The starting design is a nanobody modelled against a mostly helical face of UPF0122 protein UU142 from Ureaplasma.

Target sequence: MLNKNKRWYLIALYDIYQGLLTTKQCEYFNLHYFKDLSFSEIAELKEISKSAISDCLNKVCDQLLKYEQALLIYEKNKKRNDLYTLINDSELVKKLKDI

Starting nanobody: EVQLLESGGGEVQPGGSLRLSCAASGFTFPPLYMSWYRQAPGKQREWVSTILLGGSTYYAESVKGRFTISRDNAKNTLYLQMSSLRAEDTAVYYCAAFVYSDDDDDDDDDGLKRYWGQGTLVTVKP

Predicted complex (target, then binder):
Amino acid sequence: MLNKNKRWYLIALYDIYQGLLTTKQCEYFNLHYFKDLSFSEIAELKEISKSAISDCLNKVCDQLLKYEQALLIYEKNKKRNDLYTLINDSELVKKLKDI
Amino acid sequence: EVQLLESGGGEVQPGGSLRLSCAASGFTFPPLYMSWYRQAPGKQREWVSTILLGGSTYYAESVKGRFTISRDNAKNTLYLQMSSLRAEDTAVYYCAAFVYSDDDDDDDDDGLKRYWGQGTLVTVKP
């Protein structure tokens, strides 16, 4: 059973659902998760409180989890990718991954 | 035995172009995301760009519009196409891969393990 609060899982959901987040939410996520800035560093950069960054990123994580609970895109992709390993036609697998 | 092998570094004139490659092997699962970092002499290592498994890309402001990150999942290779190179781009460039792992016990990054390559030197001559 996956730990749904793990960093890798949140990044995997972000890869899927980032278009449903605001520009500000995506910017803070990118600064923390990809640029590796601490909450304090982001707070200084954006001239806001550390608690405001923490609140924003906690809300983003909650939203990503809610989107997946409702839409199951990650889980369905995982199941499809498992099935693709059983297909010996690489051109068919390429086409399936495009839909 | 996870390996990340960078190549493509070298000397180039200002305004020139280079393409860096990072061949990845030994992963049980494709990396969730991969990044380029760089370290200029006397400076801390800094983030340059990230690409997610789904294809989304992100860039440091200093390289946006000049560098393009890409990955070929079939070849398990990460690329950095660099153009309009400047003297401040001179650095050792490092490939990083971030993978799911059950045995990650030292970080707040539960289940995510980082691997580094050995680096490739890019020198932009004056």

Numbering runs sequentially along each chain, not by an antibody scheme. In CDR1, L32 lies against target W8, I11 and A12, while the binder's Y33, T50, L52 and Y58 gather around target F34. CDR2 hydrogen-bonds to target D15 and Q18, and CDR3 reaches target K6, R7, W8 and D36. Every structure and effect on binding here is a computational prediction, not a measurement.

## Trial 1: Positions 53, 109 and 110

What does L53V+D109I+D110G do to the starting design? Predicted affinity decreases sharply, and no reliable pose emerges. Binder L53 only grazes target D15, but D109 forms a salt bridge with target R7 and D110 touches target K6. Removing acids beside basic residues is a plausible cause, though the replacements are not separated.

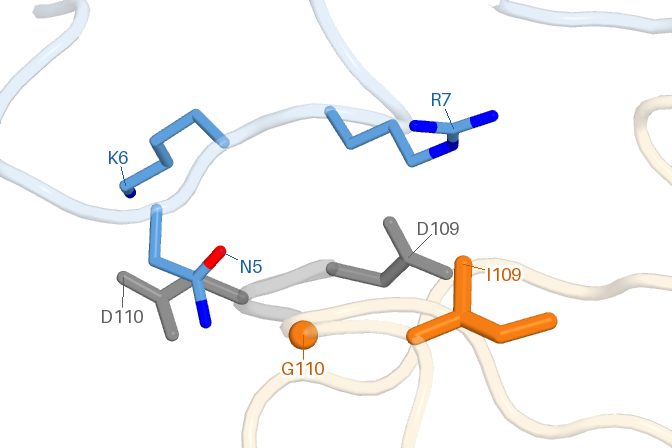
D110G and D109I near target N5, K6 and R7, with old side chains gray, new ones orange and target residues blue. Here and below, any dashes link polar atoms that lie close in one sampled model; the text follows the consensus of the predictions, so the two can differ.

## Trial 2: Tyrosine at 112

How does L112Y fare? The modelled interaction gets much weaker. The leucine rests against target R7 and W8, and with tyrosine the nanobody cannot be placed with confidence. Perhaps the loop, as it sits here, does not accommodate the ring.

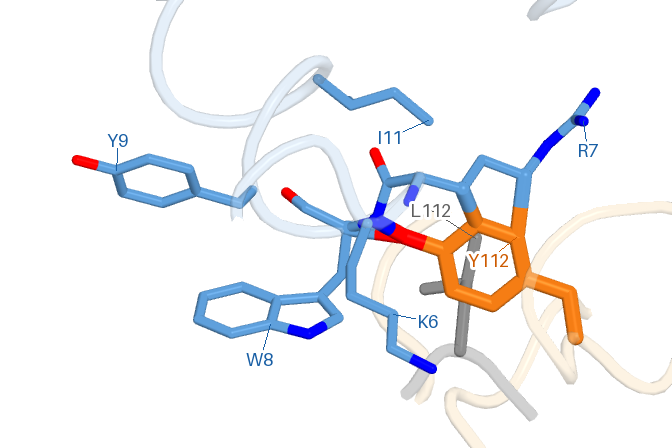
L112Y beside target R7, W8 and I11.

## Trial 3: Glutamine at 112

And L112Q, at the same position? It is expected to reduce affinity greatly, leaving the pose uncertain. Glutamine is near leucine in size but polar, which suggests that the spot beside target W8 prefers a hydrophobic partner.

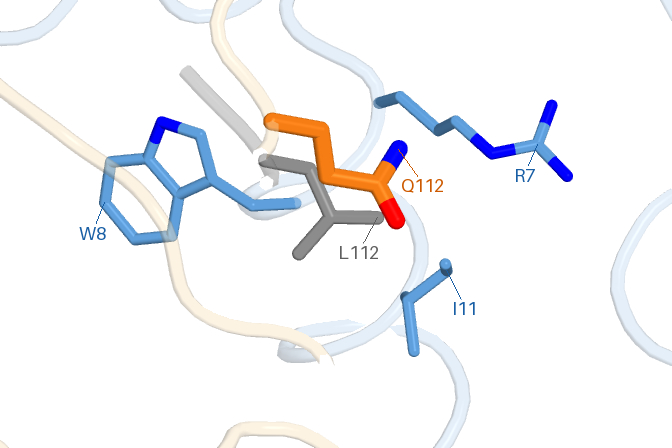
L112Q laid onto the earlier pose, with target R7, W8 and I11.

## Trial 4: Methionine at 100

What follows from Y100M? Predicted affinity increases, and this variant becomes the current lead. Methionine touches target W8 as tyrosine did, and binder D104 gains a salt bridge to target K6. A flexible side chain may let CDR3 settle more comfortably.

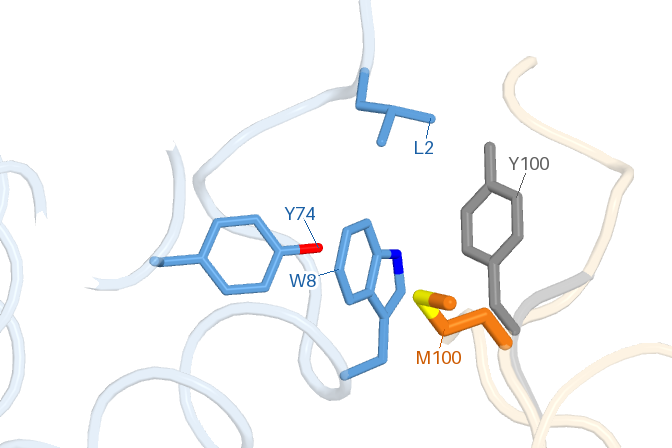
Y100M with target L2, W8 and Y74.

## Trial 5: Tyrosine at 112 with M100

With M100 in place, what does L112Y do? It greatly weakens the modelled interaction. The leucine still meets target R7 and W8 in the current lead, and exchanging it again yields no dependable pose. M100 alone does not make the tyrosine acceptable.

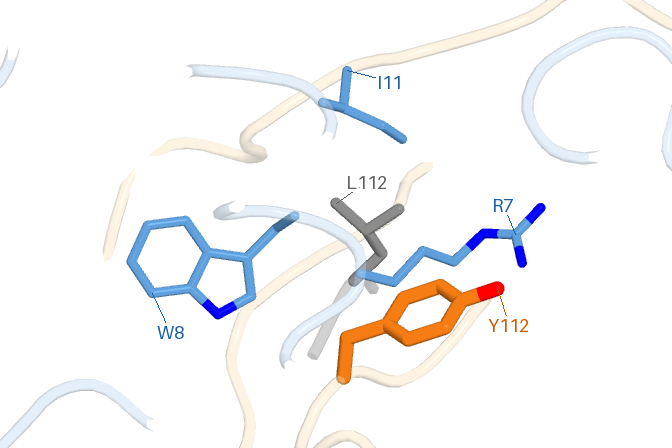
L112Y among target R7, W8 and I11.

## Trial 6: Valine at 52

How much does L52V, the loss of a single carbon, matter? Predicted affinity drops steeply, and the binding geometry is unresolved. The leucine spans target D15 and F34; valine, shorter and branched nearer the backbone, probably cannot fill that space.

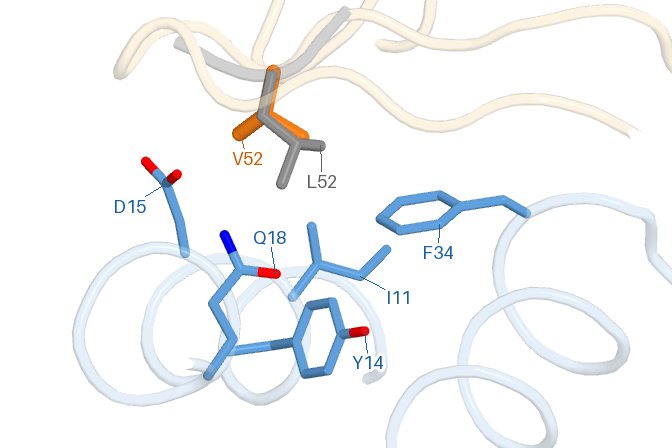
L52V near target Y14, D15 and F34.

## Trial 7: Positions 32, 33 and 114

Where does L32V+Y33W+R114G take the design? To a far weaker modelled interaction, with no trustworthy pose. The set shortens the leucine against target W8, I11 and A12, enlarges the ring against target I11 and F34, and removes the arginine paired with target D36. Any of these could be responsible.

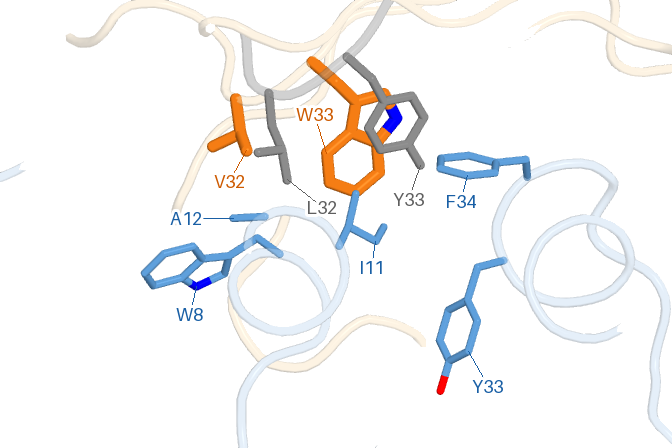
Binder Y33W and L32V facing target W8, I11, A12 and F34.

## Trial 8: Positions 50, 100 and 114

What about T50W+M100I+R114H? This combination is expected to reduce affinity severely, and its placement is uncertain. Tryptophan may crowd target F34 where the small threonine fits, and isoleucine adds a branch beside target W8. Histidine, mostly neutral, is also unlikely to keep arginine's salt bridge to target D36.

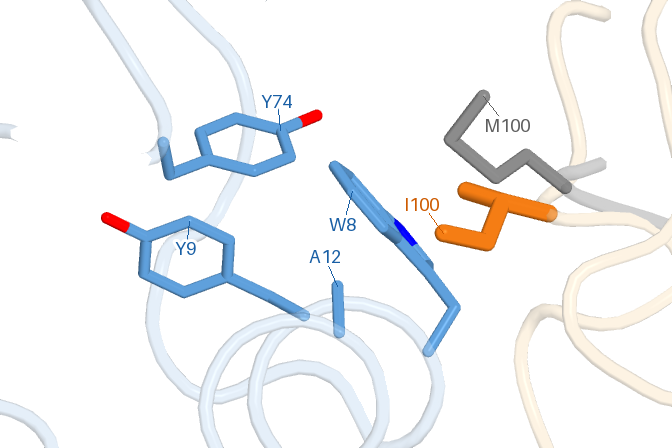
M100I laid onto the earlier pose, with target W8, Y9, A12 and Y74.

## Trial 9: Leucine at 58

Which way does Y58L move the prediction? The modelled interaction gets stronger, so L58 joins M100 in the current lead. Leucine keeps contact with target N30 and F34 but gives up tyrosine's hydrogen bond to target Q18. The bridge from binder D104 to target K6 also disappears. These losses do not explain the gain, though leucine may simply fit better.

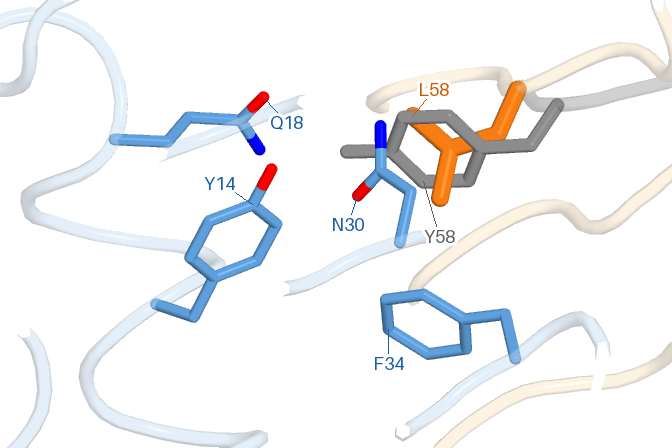
Y58L with target Y14, Q18, N30 and F34.

## Trial 10: Positions 52, 56 and 110

How does the current lead take L52K+S56H+D110S? Predicted affinity decreases greatly, and no convincing complex forms. Lysine brings charge where leucine meets target F34, histidine displaces the serine bonded to target Q18, and serine removes an acid lying against target R7. Burying a charge is often costly, but its share here is unknown.

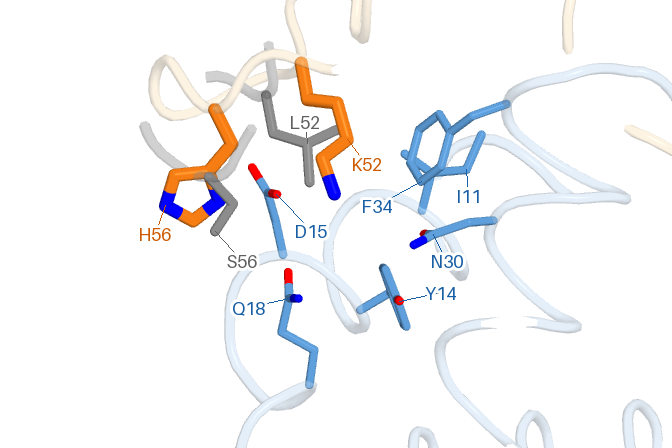
L52K and S56H near target D15, Q18 and F34.

## Trial 11: Positions 32, 110 and 114

What comes of L32W+D110I+R114N? The modelled interaction becomes much weaker, without a reliable pose to inspect. Tryptophan may be too large for leucine's place against target W8, I11 and A12. The other replacements remove charges that complement target R7 and D36, and could contribute as well.

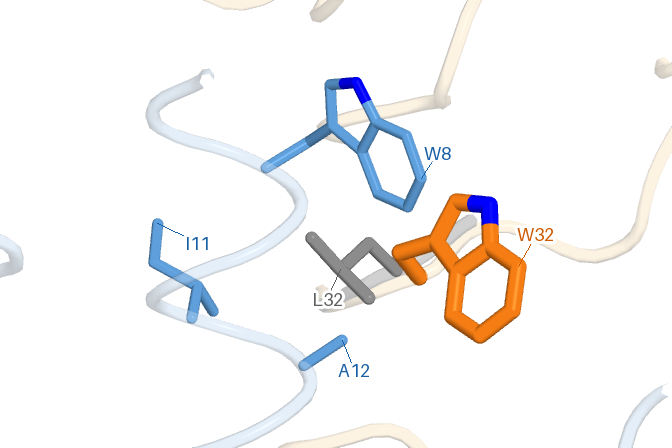
L32W laid onto the earlier pose, beside target W8, I11 and A12.

## Trial 12: Positions 28, 54 and 112

What should we expect from T28K+G54R+L112Y? Predicted affinity increases, and all three pass into the current lead. Binder position 28 has no steady target contact before or after. R54 keeps glycine's backbone hydrogen bond to target D15 and now lies along target D15 and I16, a sensible setting for a long, positive side chain. Y112 touches target W8 but lacks leucine's contact with target R7.

Elsewhere, binder L53 and D108 gain backbone hydrogen bonds to target D15 and K6 respectively, and binder F98 meets target W8 as M100 leaves it. Binder Y37 loses its hydrogen bond to target D36, and D110 comes away from target R7. Since L112Y alone was damaging in earlier backgrounds, its effect seems to depend on its company. No single replacement can take the credit.

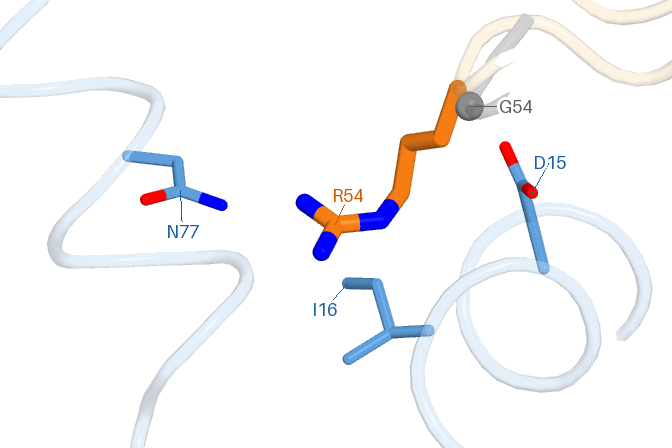
G54R with target D15, I16 and N77.

## Trial 13: Methionine at 53

Does L53M make a difference? Predicted affinity stays about the same, and the current lead keeps leucine. Both residues hydrogen-bond to target D15 through the backbone, which probably explains why this exchange of side chains matters little.

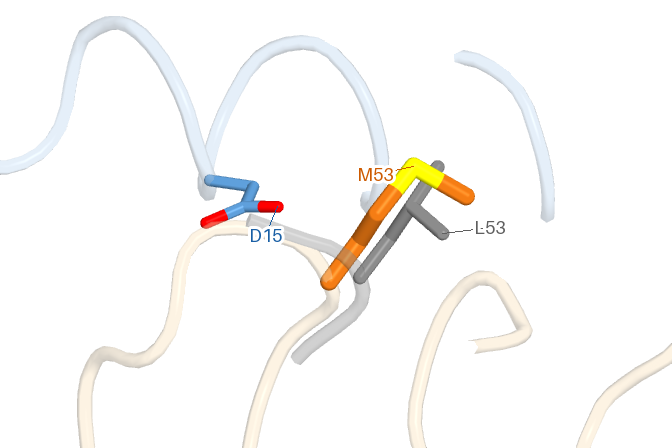
L53M beside target D15.

## Trial 14: Tyrosine at 56

What happens with S56Y? It is expected to reduce affinity. Tyrosine leans on target Q18 where serine made a hydrogen bond. Binder L53 loses its bond to target D15 and D110 loses a salt bridge to target K6, although Y37 regains its bond to target D36. A small polar residue appears to suit this spot better than a ring.

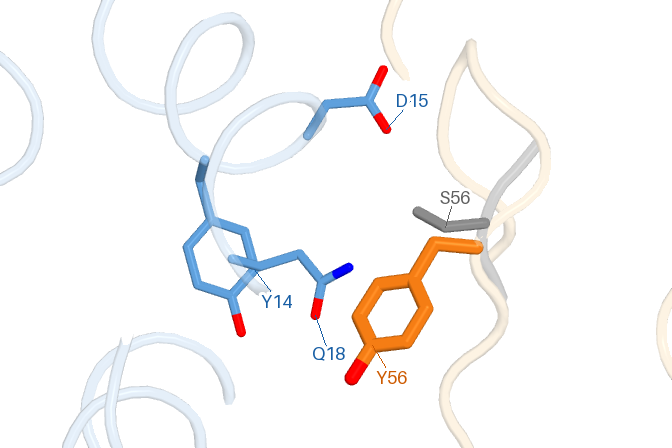
S56Y near target Y14, D15 and Q18.

## Trial 15: Positions 28, 54 and 58

How does K28T+R54F+L58D compare? The modelled interaction gets far weaker. Binder position 28 still makes no steady contact, and F54 keeps arginine's contacts with target D15 and I16, though without the charge. D58 hydrogen-bonds to target N30 but abandons target F34, as does binder W47. Hydrogen bonds from binder D108 and D109 to target K6 and R7 also go. Uncovering F34 is a likely contributor, but the trial does not isolate it.

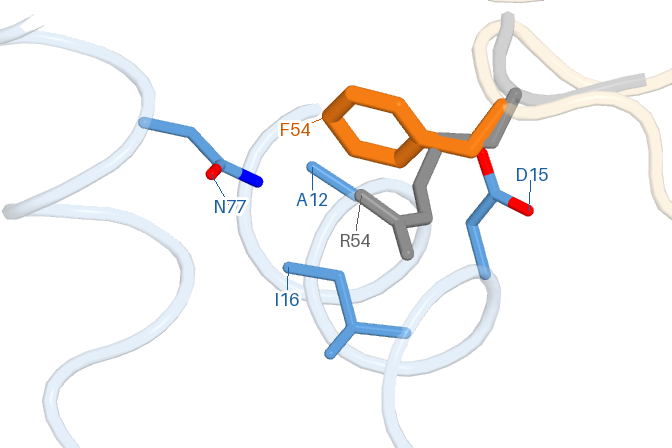
R54F with target A12, D15, I16 and N77.

## Trial 16: Positions 58, 109 and 110

And L58Y+D109L+D110L? Predicted affinity falls sharply, leaving the pose in doubt. In the current lead, D109 hydrogen-bonds to the backbone of target R7 and W8, and D110 pairs with target K6. Leucine side chains can do neither. Tyrosine at 58 supported a pose earlier, so suspicion falls mainly on losing the aspartates.

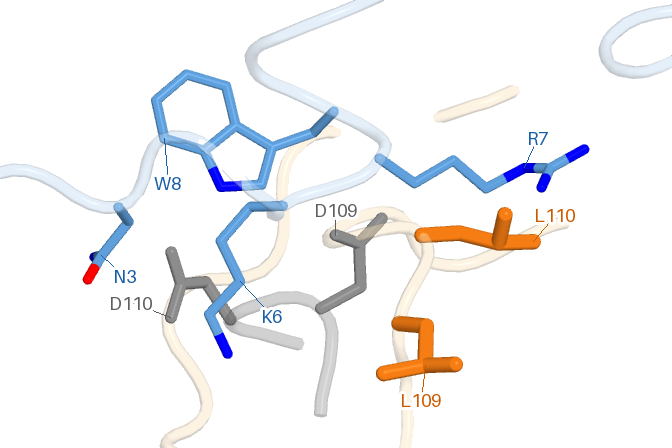
D110L and D109L laid onto the earlier pose, with target K6, R7 and W8.

## Trial 17: Leucine at 110

What does D110L do alone? The modelled interaction gets weaker, so the aspartate stays. Leucine touches target R7 and makes a backbone hydrogen bond with target W8, but the salt bridge to target K6 is gone. Nearby, binder M100 replaces F98 against target W8, and Y112 gains a hydrogen bond to target R7 while D109 loses one. The new contacts apparently do not make up for those lost.

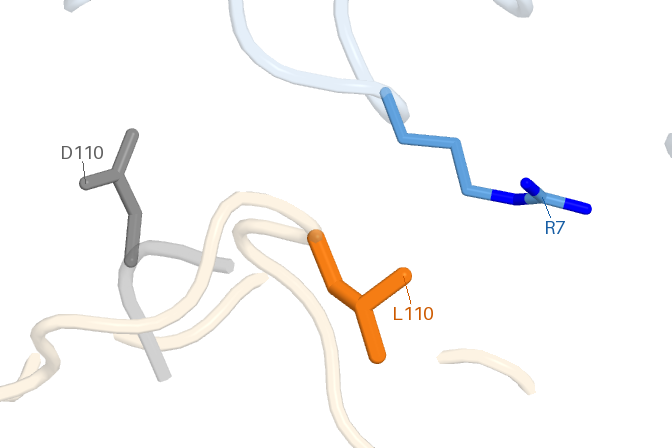
D110L beside target R7, with the old binder laid onto the new pose.

## What the predictions favor

The best design is that of trial 12, carrying T28K+G54R+Y58L+Y100M+L112Y. Its predicted affinity is far higher than the starting design's, and its interface is modelled with confidence.

Final sequence: EVQLLESGGGEVQPGGSLRLSCAASGFKFPPLYMSWYRQAPGKQREWVSTILLRGSTLYAESVKGRFTISRDNAKNTLYLQMSSLRAEDTAVYYCAAFVMSDDDDDDDDDGYKRYWGQGTLVTVKP

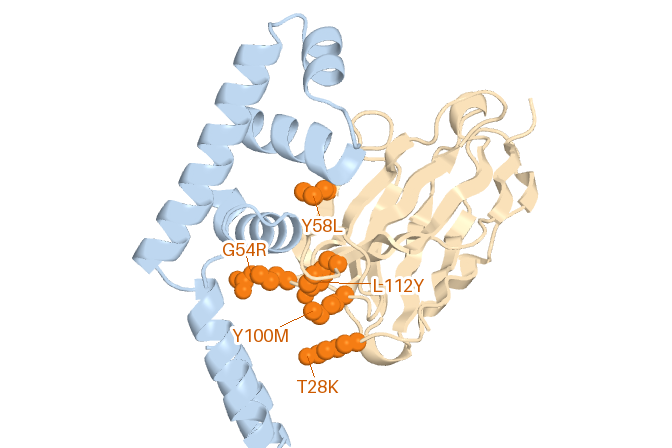
The whole final complex, with the target pale blue, the binder pale orange and side chains that differ from the start as orange spheres.

The predictions favor close hydrophobic cover of target F34, with leucine at binder positions 52 and 58, supported by the binder's Y33, W47 and T50. Target W8 is covered by binder L32, F98 and Y112. Position 112 appears to need a largely hydrophobic side chain, with tyrosine accepted only in combination with other replacements. Methionine is favored over tyrosine at 100 where compared, although it no longer touches W8 in the final model.

Around this core, they favor CDR2 backbone hydrogen bonds to target D15 with binder R54 alongside, and a small hydrogen-bonding residue at 56 for target Q18. Aspartates at binder 109 and 110 suit target K6, R7 and W8, and arginine at 114 complements target D36.

They disfavor shortening binder L52, a ring at 56, glutamine at 112 and leucine at 110. Tryptophan at 32, 33 or 50, charge at 52 or 58, and loss of D109 or R114 also look unfavorable, though that evidence comes only from combined replacements.